# Reshaping a nanobody against a cold shock domain

The starting design was a 119-residue nanobody set against the β-sheet face of a cold shock domain-containing protein from a Thermomicrobiales bacterium. Its structures and binding effects, however believable, were all computed rather than measured.

Target sequence: MQRAVAAAPRVDSSTLPVGTGIVDRFDEVKGFGFIRQSAGGSDVFFHQSSVRGVRPRVGDEVEFRLGQGEKGPRGEEVRVLLNNEDYY

Starting nanobody: QVQLVESGGGLVQAGGSLRLSCAASGYPVSDYINGWYRQAPGKERELVAGIEPGDGRTYYADSVKGRFTISRDNAKNTVYLQMNSLKPEDTAVYYCAAIAMTKDLGAYWGQGTQVTVSS

The two are predicted to dock like this:
């Protein structure tokens, strides 16, 4: 029996609903974090490869595309919500 | 208890291939994010590849995309890193990790296996 699991294709995030929240956890070495959703519900898992723009820190407010993984919701296209210094 | 044992490292010439194995005990690999990280002397440990539980979504460092493939065998409770087209800059100690998908992001780490790529 084949026992190795090949990588699954990536999900197209452009069709996912938009959410907002606060970064509750981010581990820079491991590259993973969690967002506490503003609307409530389960915390949203994300990987740094899904981050756009500046790297998030705990306490940052973020916008994201809300996807679903087998272990719960996950964030795509995660972006720290700007202050004036982040736009030109 | 929980153990991760890496194997498959060694000395290889540039352009060669190695397959690393991470045999896990004390937990099912299918429940954790499984990752390979590496650390070269004087550098910080960096993500090489990772595979999520469930659908097996993968992540790769840009420097290894197209050359390295992570996979897992749930029946053997083992995670693999196939490394092709090796370059001297891939020389490092490679660590496997199992990372919980919980807010503490707790991780178990192996002891590491040396990979040395000669030019």
């Amino acid at each position: 029996m084949q026992r190795a699991v090949a990588a699954a294709p990536r999900v197209d995030s452009s069709t996912l609903p938009v959410g907002t929240g606060i970064v509750d956890r981010f581990d820079e070495v491991k590259g993973f974090g969690f967002i506490r959703q503003s609307a409530g519900g389960s915390d949203v898992f994300f990987h740094q490869s899904s981050v756009r723009g500046v790297r998030p820190r705990v306490g940052d407010e973020v916008e994201f595309r809300l996807g679903q993984g087998e272990k719960g919701p996950r964030g795509e296209e995660v972006r720290v919500l700007l202050n004036n210094e982040d736009y030109y | 208890q929980v153990q991760l044992v890496e194997s498959g490292g060694g000395l290889v010439q540039a352009g060669g291939s190695l397959r690393l194995s991470c045999a896990a005990s004390g937990y099912p690999v299918s429940d954790y994010i499984n990752g390979w990280y590496r650390q070269a002397p004087g550098k910080e440990r960096e993500l090489v590849a990772g595979i999520e539980p469930g659908d097996g979504r993968t992540y790769y460092a840009d420097s290894v995309k197209g050359r390295f493939t992570i996979s897992r065998d749930n029946a053997k409770n083992t995670v693999y890193l196939q490394m092709n087209s090796l370059k001297p800059e891939d020389t490092a100690v490679y660590y496997c990790a199992a990372i919980a998908m919980t807010k503490d992001l707790g991780a178990y780490w192996g002891q590491g296996t040396q990979v040395t790529v000669s030019s």

Numbering runs sequentially along each chain, without an antibody scheme. Binder residues I33 in CDR1, Y59 in CDR2, and I99, M101 and L105 in CDR3 covered an aromatic patch formed by target F32, F34, F45 and H47. Around it, binder K103 paired with target D24 and D43, binder E52 paired with target R74, and framework Y37 hydrogen-bonded to the backbone of target K30.

Each variant was built on the template, meaning the best design so far, and compared with it.

## Variant 1

The replacements were I to L at position 33, I to A at 99 and M to F at 101. Predicted binding was much weaker. The original side chains had together covered target K30, F32, F45 and K71. Shrinking one and reshaping two may have spoiled that fit, but the variant could not be placed reliably.

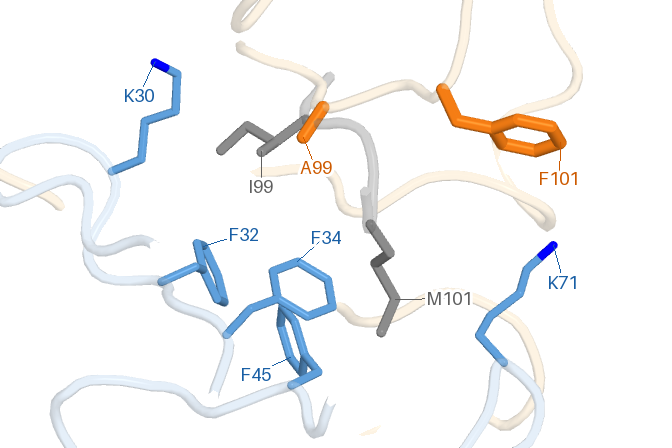
M to F at 101 and I to A at 99, laid onto the template's pose near target F32 and F45, with old side chains gray, new ones orange and target residues blue. Only one of the repeated predictions is pictured each time, with dashes for its possible hydrogen bonds; the discussion ignores those that don't recur across predictions.

## Variant 2

Changing G to L at position 56, R to F at 57 and L to M at 105 was favored by the calculation, and this became the template. Binder R57 had formed a salt bridge with target E76 but sat close to the positive R10 and R74. F57 lay against R74 without that repulsion. The flexible M105 kept the leucine's contacts and also reached target F26, D27 and G33. Either change could have outweighed the losses, which included binder G56's backbone hydrogen bond to target A8 and binder Y59's bond to target R74.

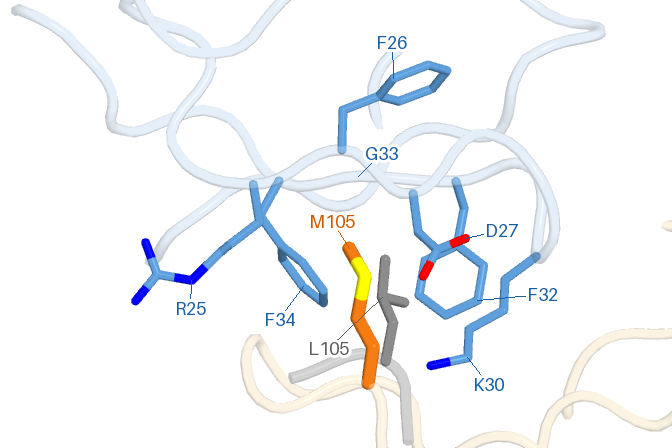
L to M at 105, with target R25, F26, D27, K30, F32, G33 and F34.

## Variant 3

With F to Q at position 57, Y to S at 59 and K to W at 103, the design underperformed badly in silico. No dependable pose emerged. The template's two CDR2 rings had rested on target R74 and H47, and tryptophan could not reproduce the lysine's salt bridges to target D24 and D43, so several supports probably went at once.

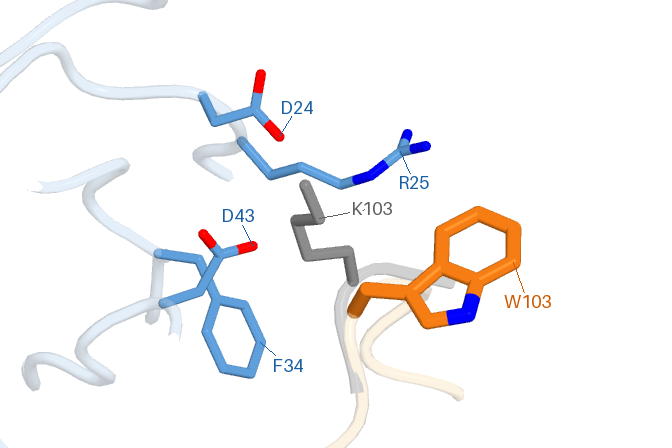
K to W at 103, with target D24, R25, F34 and D43.

## Variant 4

This variant combined I to Y at position 33, D to E at 55 and G to K at 106. It was predicted to bind much more tightly and became the template. Binder I33 had touched target F32 and F45. Y33 kept F32, lay against H47 and hydrogen-bonded to it, a good use of a ring with a polar tip. Binder E55 only grazed target A7 and K106 found no steady partner, making the tyrosine the likeliest contributor. The whole pose also shifted, however, bringing binder Y59 against target S49.

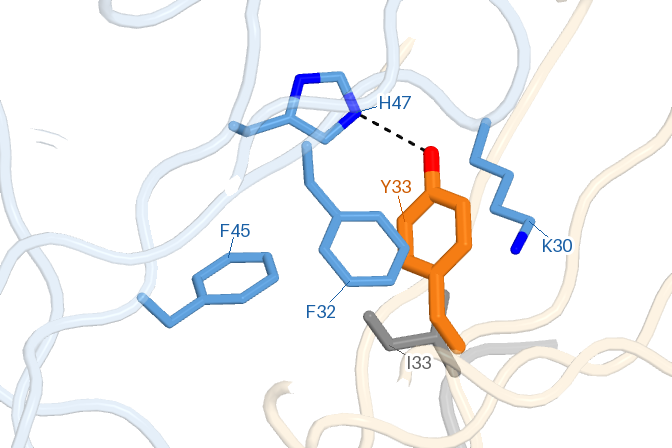
I to Y at 33, with target K30, F32, F45 and H47.

## Variant 5

After Y to F at position 33 and I to A at 51, the modelled interface deteriorated. Binder F33 still met target F32 and H47 but lacked the hydroxyl for the hydrogen bond, and new polar contacts to target K71 and R74 evidently did not compensate. Position 51 had no steady target contact, although alanine there may have loosened the support for CDR2.

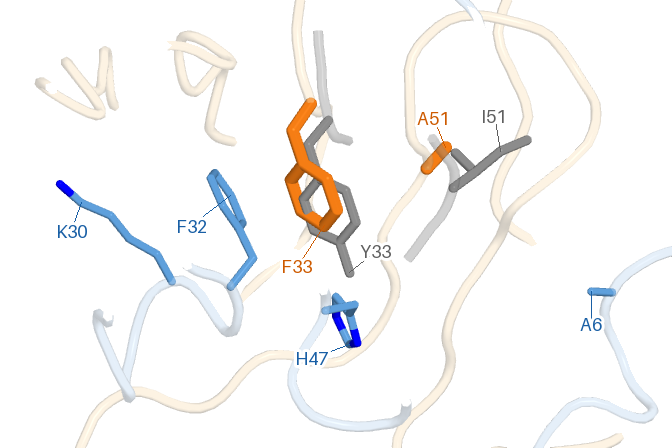
Y to F at 33 and I to A at 51, with target A6, K30, F32 and H47.

## Variant 6

Replacing P with L at position 53 and F with Y at 57 gave weaker predicted binding. Binder P53 had nestled against target E70 and K71, whereas leucine touched only K71, although neighboring G54 gained a backbone hydrogen bond to E70. Binder Y57 met target R74 just as phenylalanine had. The proline's fit or rigidity was therefore the more plausible loss.

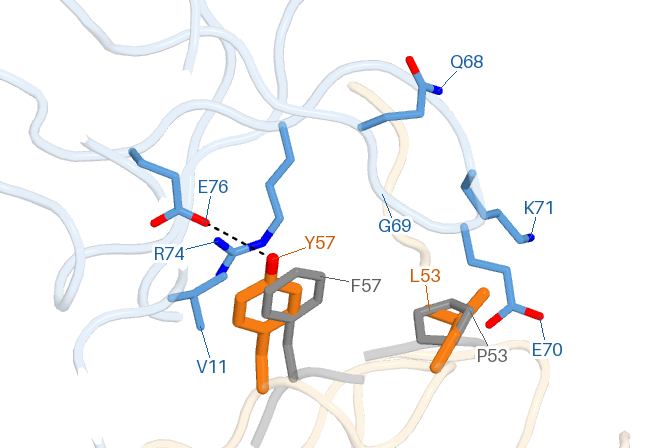
P to L at 53 and F to Y at 57, with target E70, K71, R74 and E76.

## Variant 7

Three positions reverted to their starting residues: E to D at 55, F to R at 57 and M to L at 105. The calculation strongly disfavored the result. Binder R57 recovered its salt bridge to target E76 but again put a positive charge beside R74. Binder L105 touched target F34 but lost the methionine's reach to D27, and D55 only brushed target E70. This supported F57 and M105 without separating their contributions.

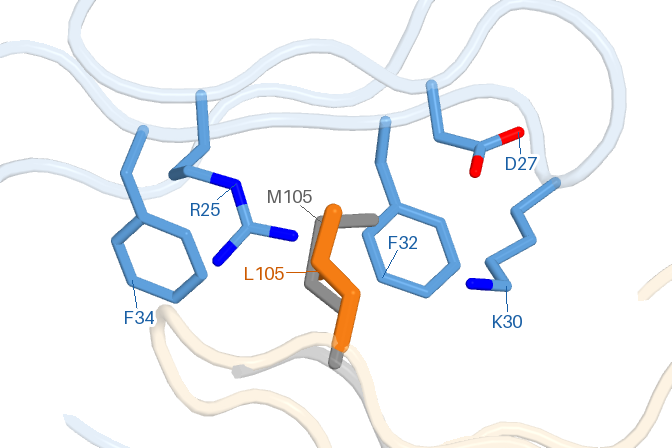
M to L at 105, with target R25, D27, K30, F32 and F34.

## Variant 8

Next came Y to F at position 59, I to K at 99 and K to T at 103, and predicted binding fell sharply. The complex was too uncertain to read. Lysine at 99 would have brought a charge to the spot where isoleucine met target K30 and F32, while threonine at 103 could form neither salt bridge. The missing hydroxyl at 59 could not be judged separately.

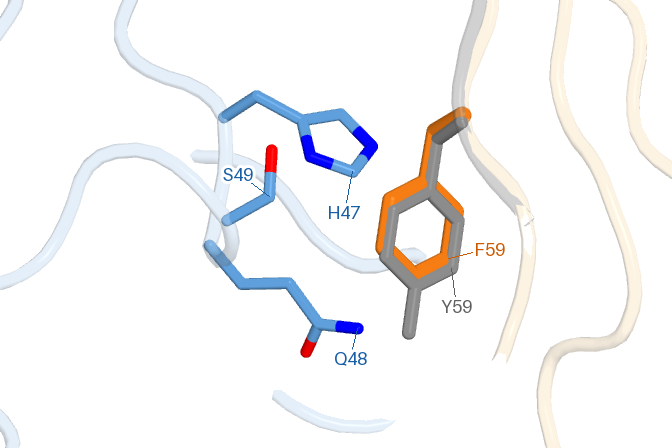
Y to F at 59, laid onto the template's pose beside target H47, Q48 and S49.

## Variant 9

The pairing of P to A at position 53 with Y to D at 59 underperformed in silico. Binder D59 looked well accommodated: it kept the tyrosine's contacts with target H47 and S49, hydrogen-bonded to S49 and formed salt bridges with R10 and R74. Binder A53, like leucine before it, lost target E70. That loss, or the cost of stripping water from a carboxylate, may have outweighed the new bonds.

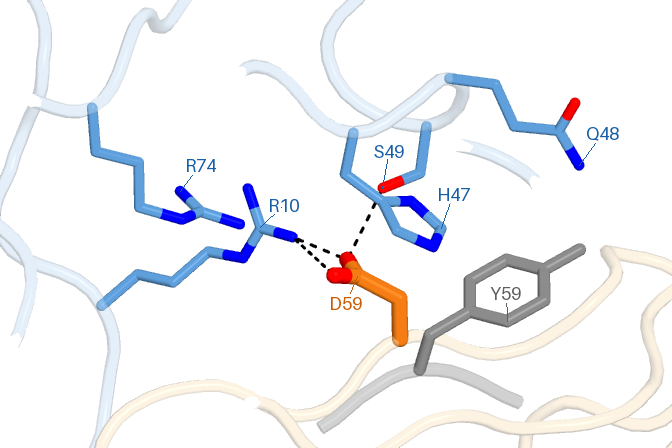
Y to D at 59, with target R10, H47, Q48, S49 and R74.

## Variant 10

Here the replacements were Y to H at position 33, Y to Q at 59 and T to W at 102. The variant was predicted to bind far more weakly. Both tyrosines that had bordered target H47 were gone, and a bulky ring stood where threonine had only skimmed target F34. With no settled pose, lost packing and crowding could not be told apart.

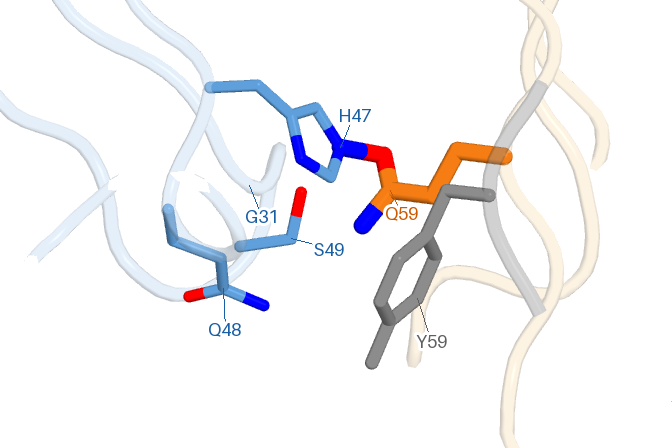
Y to Q at 59, with target G31, H47, Q48 and S49.

## Variant 11

Y to K at position 33 came with T to L at 102, and the modelled interface deteriorated severely. Again the nanobody found no convincing placement. A charged, flexible lysine was probably a poor substitute for a ring against target F32 and H47, though leucine near target F34 may have contributed.

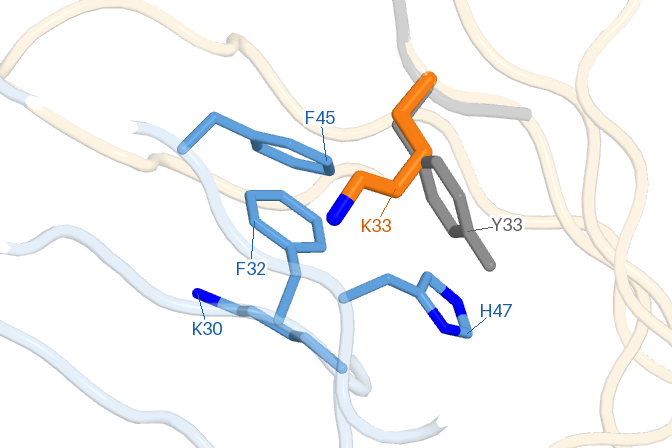
Y to K at 33, laid onto the template's pose near target F32, F45 and H47.

## Variant 12

With L to R at position 56 and T to V at 58, predicted binding was stronger, and the variant became the template. Both old residues had made only glancing contact with the target's N-terminal stretch, between V5 and A8. Binder R56 instead hydrogen-bonded to the backbone of target Q68, while V58 had no steady partner. The long arginine plausibly supplied an anchor on the folded domain, though it was not tested alone.

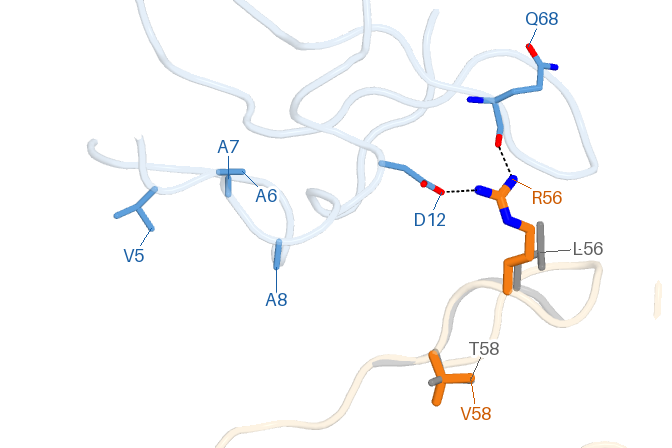
L to R at 56 and T to V at 58, with target V5 to A8, D12 and Q68.

## Variant 13

Changing Y to F at position 33 and D to N at 104 was heavily disfavored by the calculation. Once more, binder F33 kept the ring contacts but lost the hydrogen bond to target H47. Binder Y59 also traded a hydrogen bond to target Q48 for one to R74. Binder D104 had only brushed target R25, but neutralizing it may have removed a useful attraction.

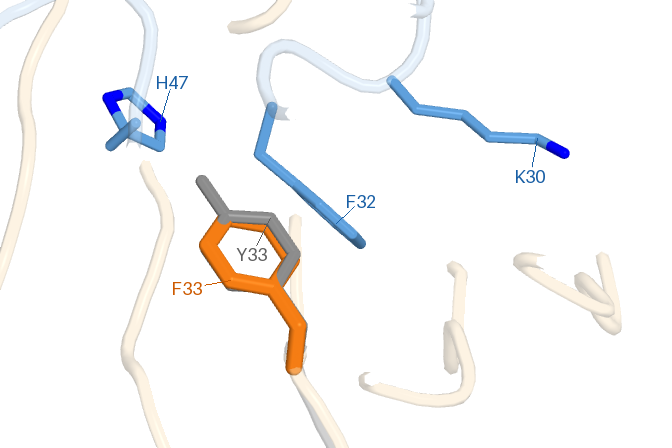
Y to F at 33, with target K30, F32 and H47.

## Variant 14

The variant carrying R to Y at position 56, F to T at 57 and K to N at 103 was predicted to bind more weakly. Binder Y56 exchanged the bond to target Q68 for a backbone bond to A8, and the small T57 hardly reached target R74. Binder N103 still hydrogen-bonded to target D24, D43 and R25, but lacked the lysine's charge and its contact with F34. Keeping those bonds may have limited the damage.

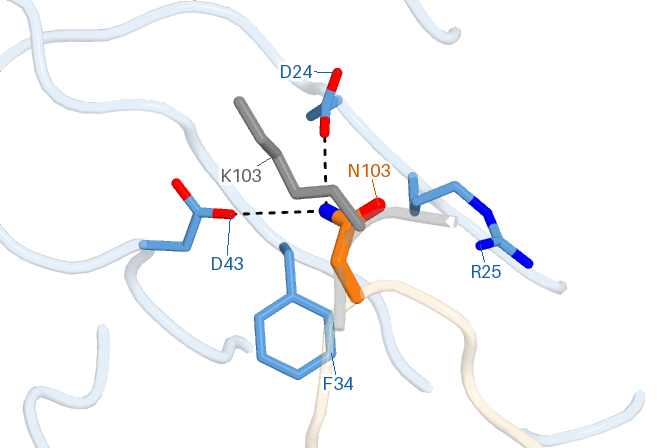
K to N at 103, with target D24, R25, F34 and D43.

## Variant 15

F to S at position 57, Y to S at 59 and A to I at 107 made predicted binding far weaker. No trustworthy pose remained. Serines were presumably too small to cover target R74, H47 and S49 as the rings had. The effect of enlarging binder A107, at the fringe of target K30, was unclear.

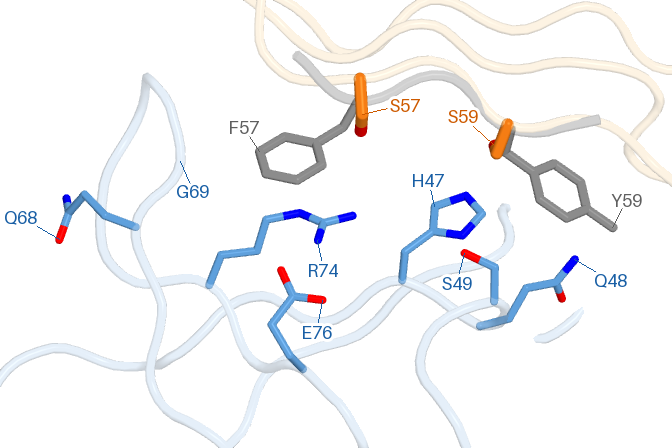
F to S at 57 and Y to S at 59, laid onto the template's pose near target H47, S49 and R74.

## Variant 16

The starting residues returned through Y to I at position 33, R to G at 56 and M to L at 105. This design underperformed by a wide margin in silico. Binder I33 went back to target F32 and F45, abandoning H47. Glycine lost the bond to target Q68, and leucine again fell short of target D27. Binder Y59 also slipped from target Q48 and S49 toward F32 and R74, much as in the starting design.

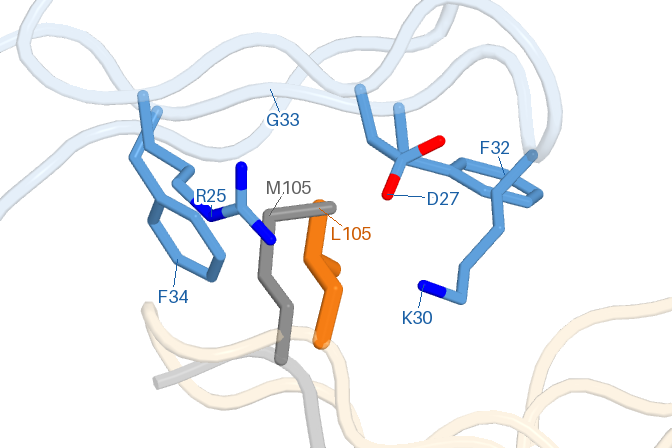
M to L at 105, with target R25, D27, K30, F32, G33 and F34.

## Variant 17

Upon replacing P with F at position 53, K with D at 103 and D with N at 104, the modelled interface deteriorated greatly. Binder F53 kept both target E70 and K71, while N104 lost a faint contact with target R25. Binder D103 retained the backbone bond to R25 but faced target D24 and D43 with their own charge. Turning two salt bridges into repulsion was the most likely cause.

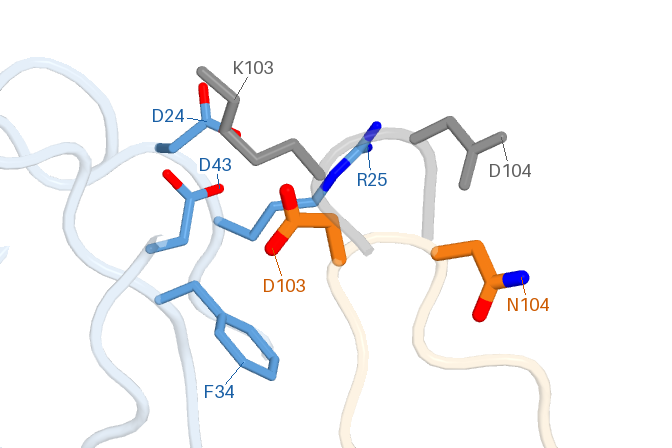
K to D at 103 and D to N at 104, with target D24, R25, F34 and D43.

## What the predictions favor

The best design was variant 12, which also carried the replacements from variants 2 and 4. It had a confidently modelled interface and was predicted to bind far more tightly than the starting nanobody.

Final sequence: QVQLVESGGGLVQAGGSLRLSCAASGYPVSDYYNGWYRQAPGKERELVAGIEPGERFVYYADSVKGRFTISRDNAKNTVYLQMNSLKPEDTAVYYCAAIAMTKDMKAYWGQGTQVTVSS

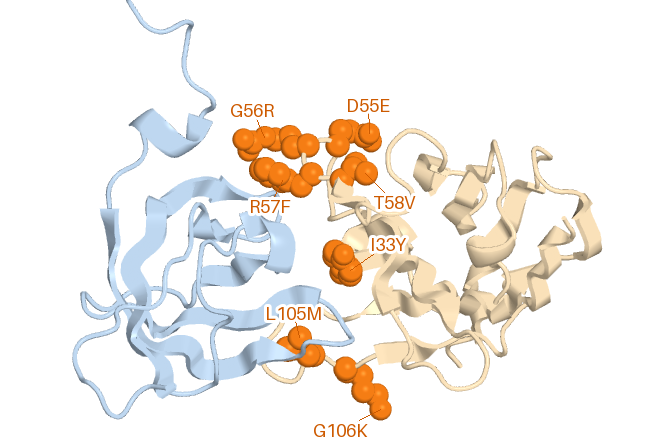
The final complex, with the target pale blue, the binder pale orange and side chains that differ from the start as orange spheres.

Because replacements always came in groups, the preferences at single positions remain inferences. Over the target's aromatic patch, the predictions favored tyrosine at binder position 33, with its hydroxyl bonded to target H47, and a long, flexible methionine at 105 spanning target D27, F32 and F34. Hydrophobic I99 and M101 completed that cover, and Y59 extended it to target Q48 and S49.

At the rim, they favored lysine at 103 for target D24 and D43, an uncharged ring at 57 against target R74, proline at 53 beside target E70 and K71, and arginine at 56 reaching the backbone of target Q68. Binder Y37 and E52, never varied, held target K30 and R74 in the final model.

The changes to avoid, by the same predictions, were removing the hydroxyl at 33, shrinking the rings at 57 and 59, putting lysine against the aromatic patch, and placing like charges beside target R74 or the D24 and D43 pair.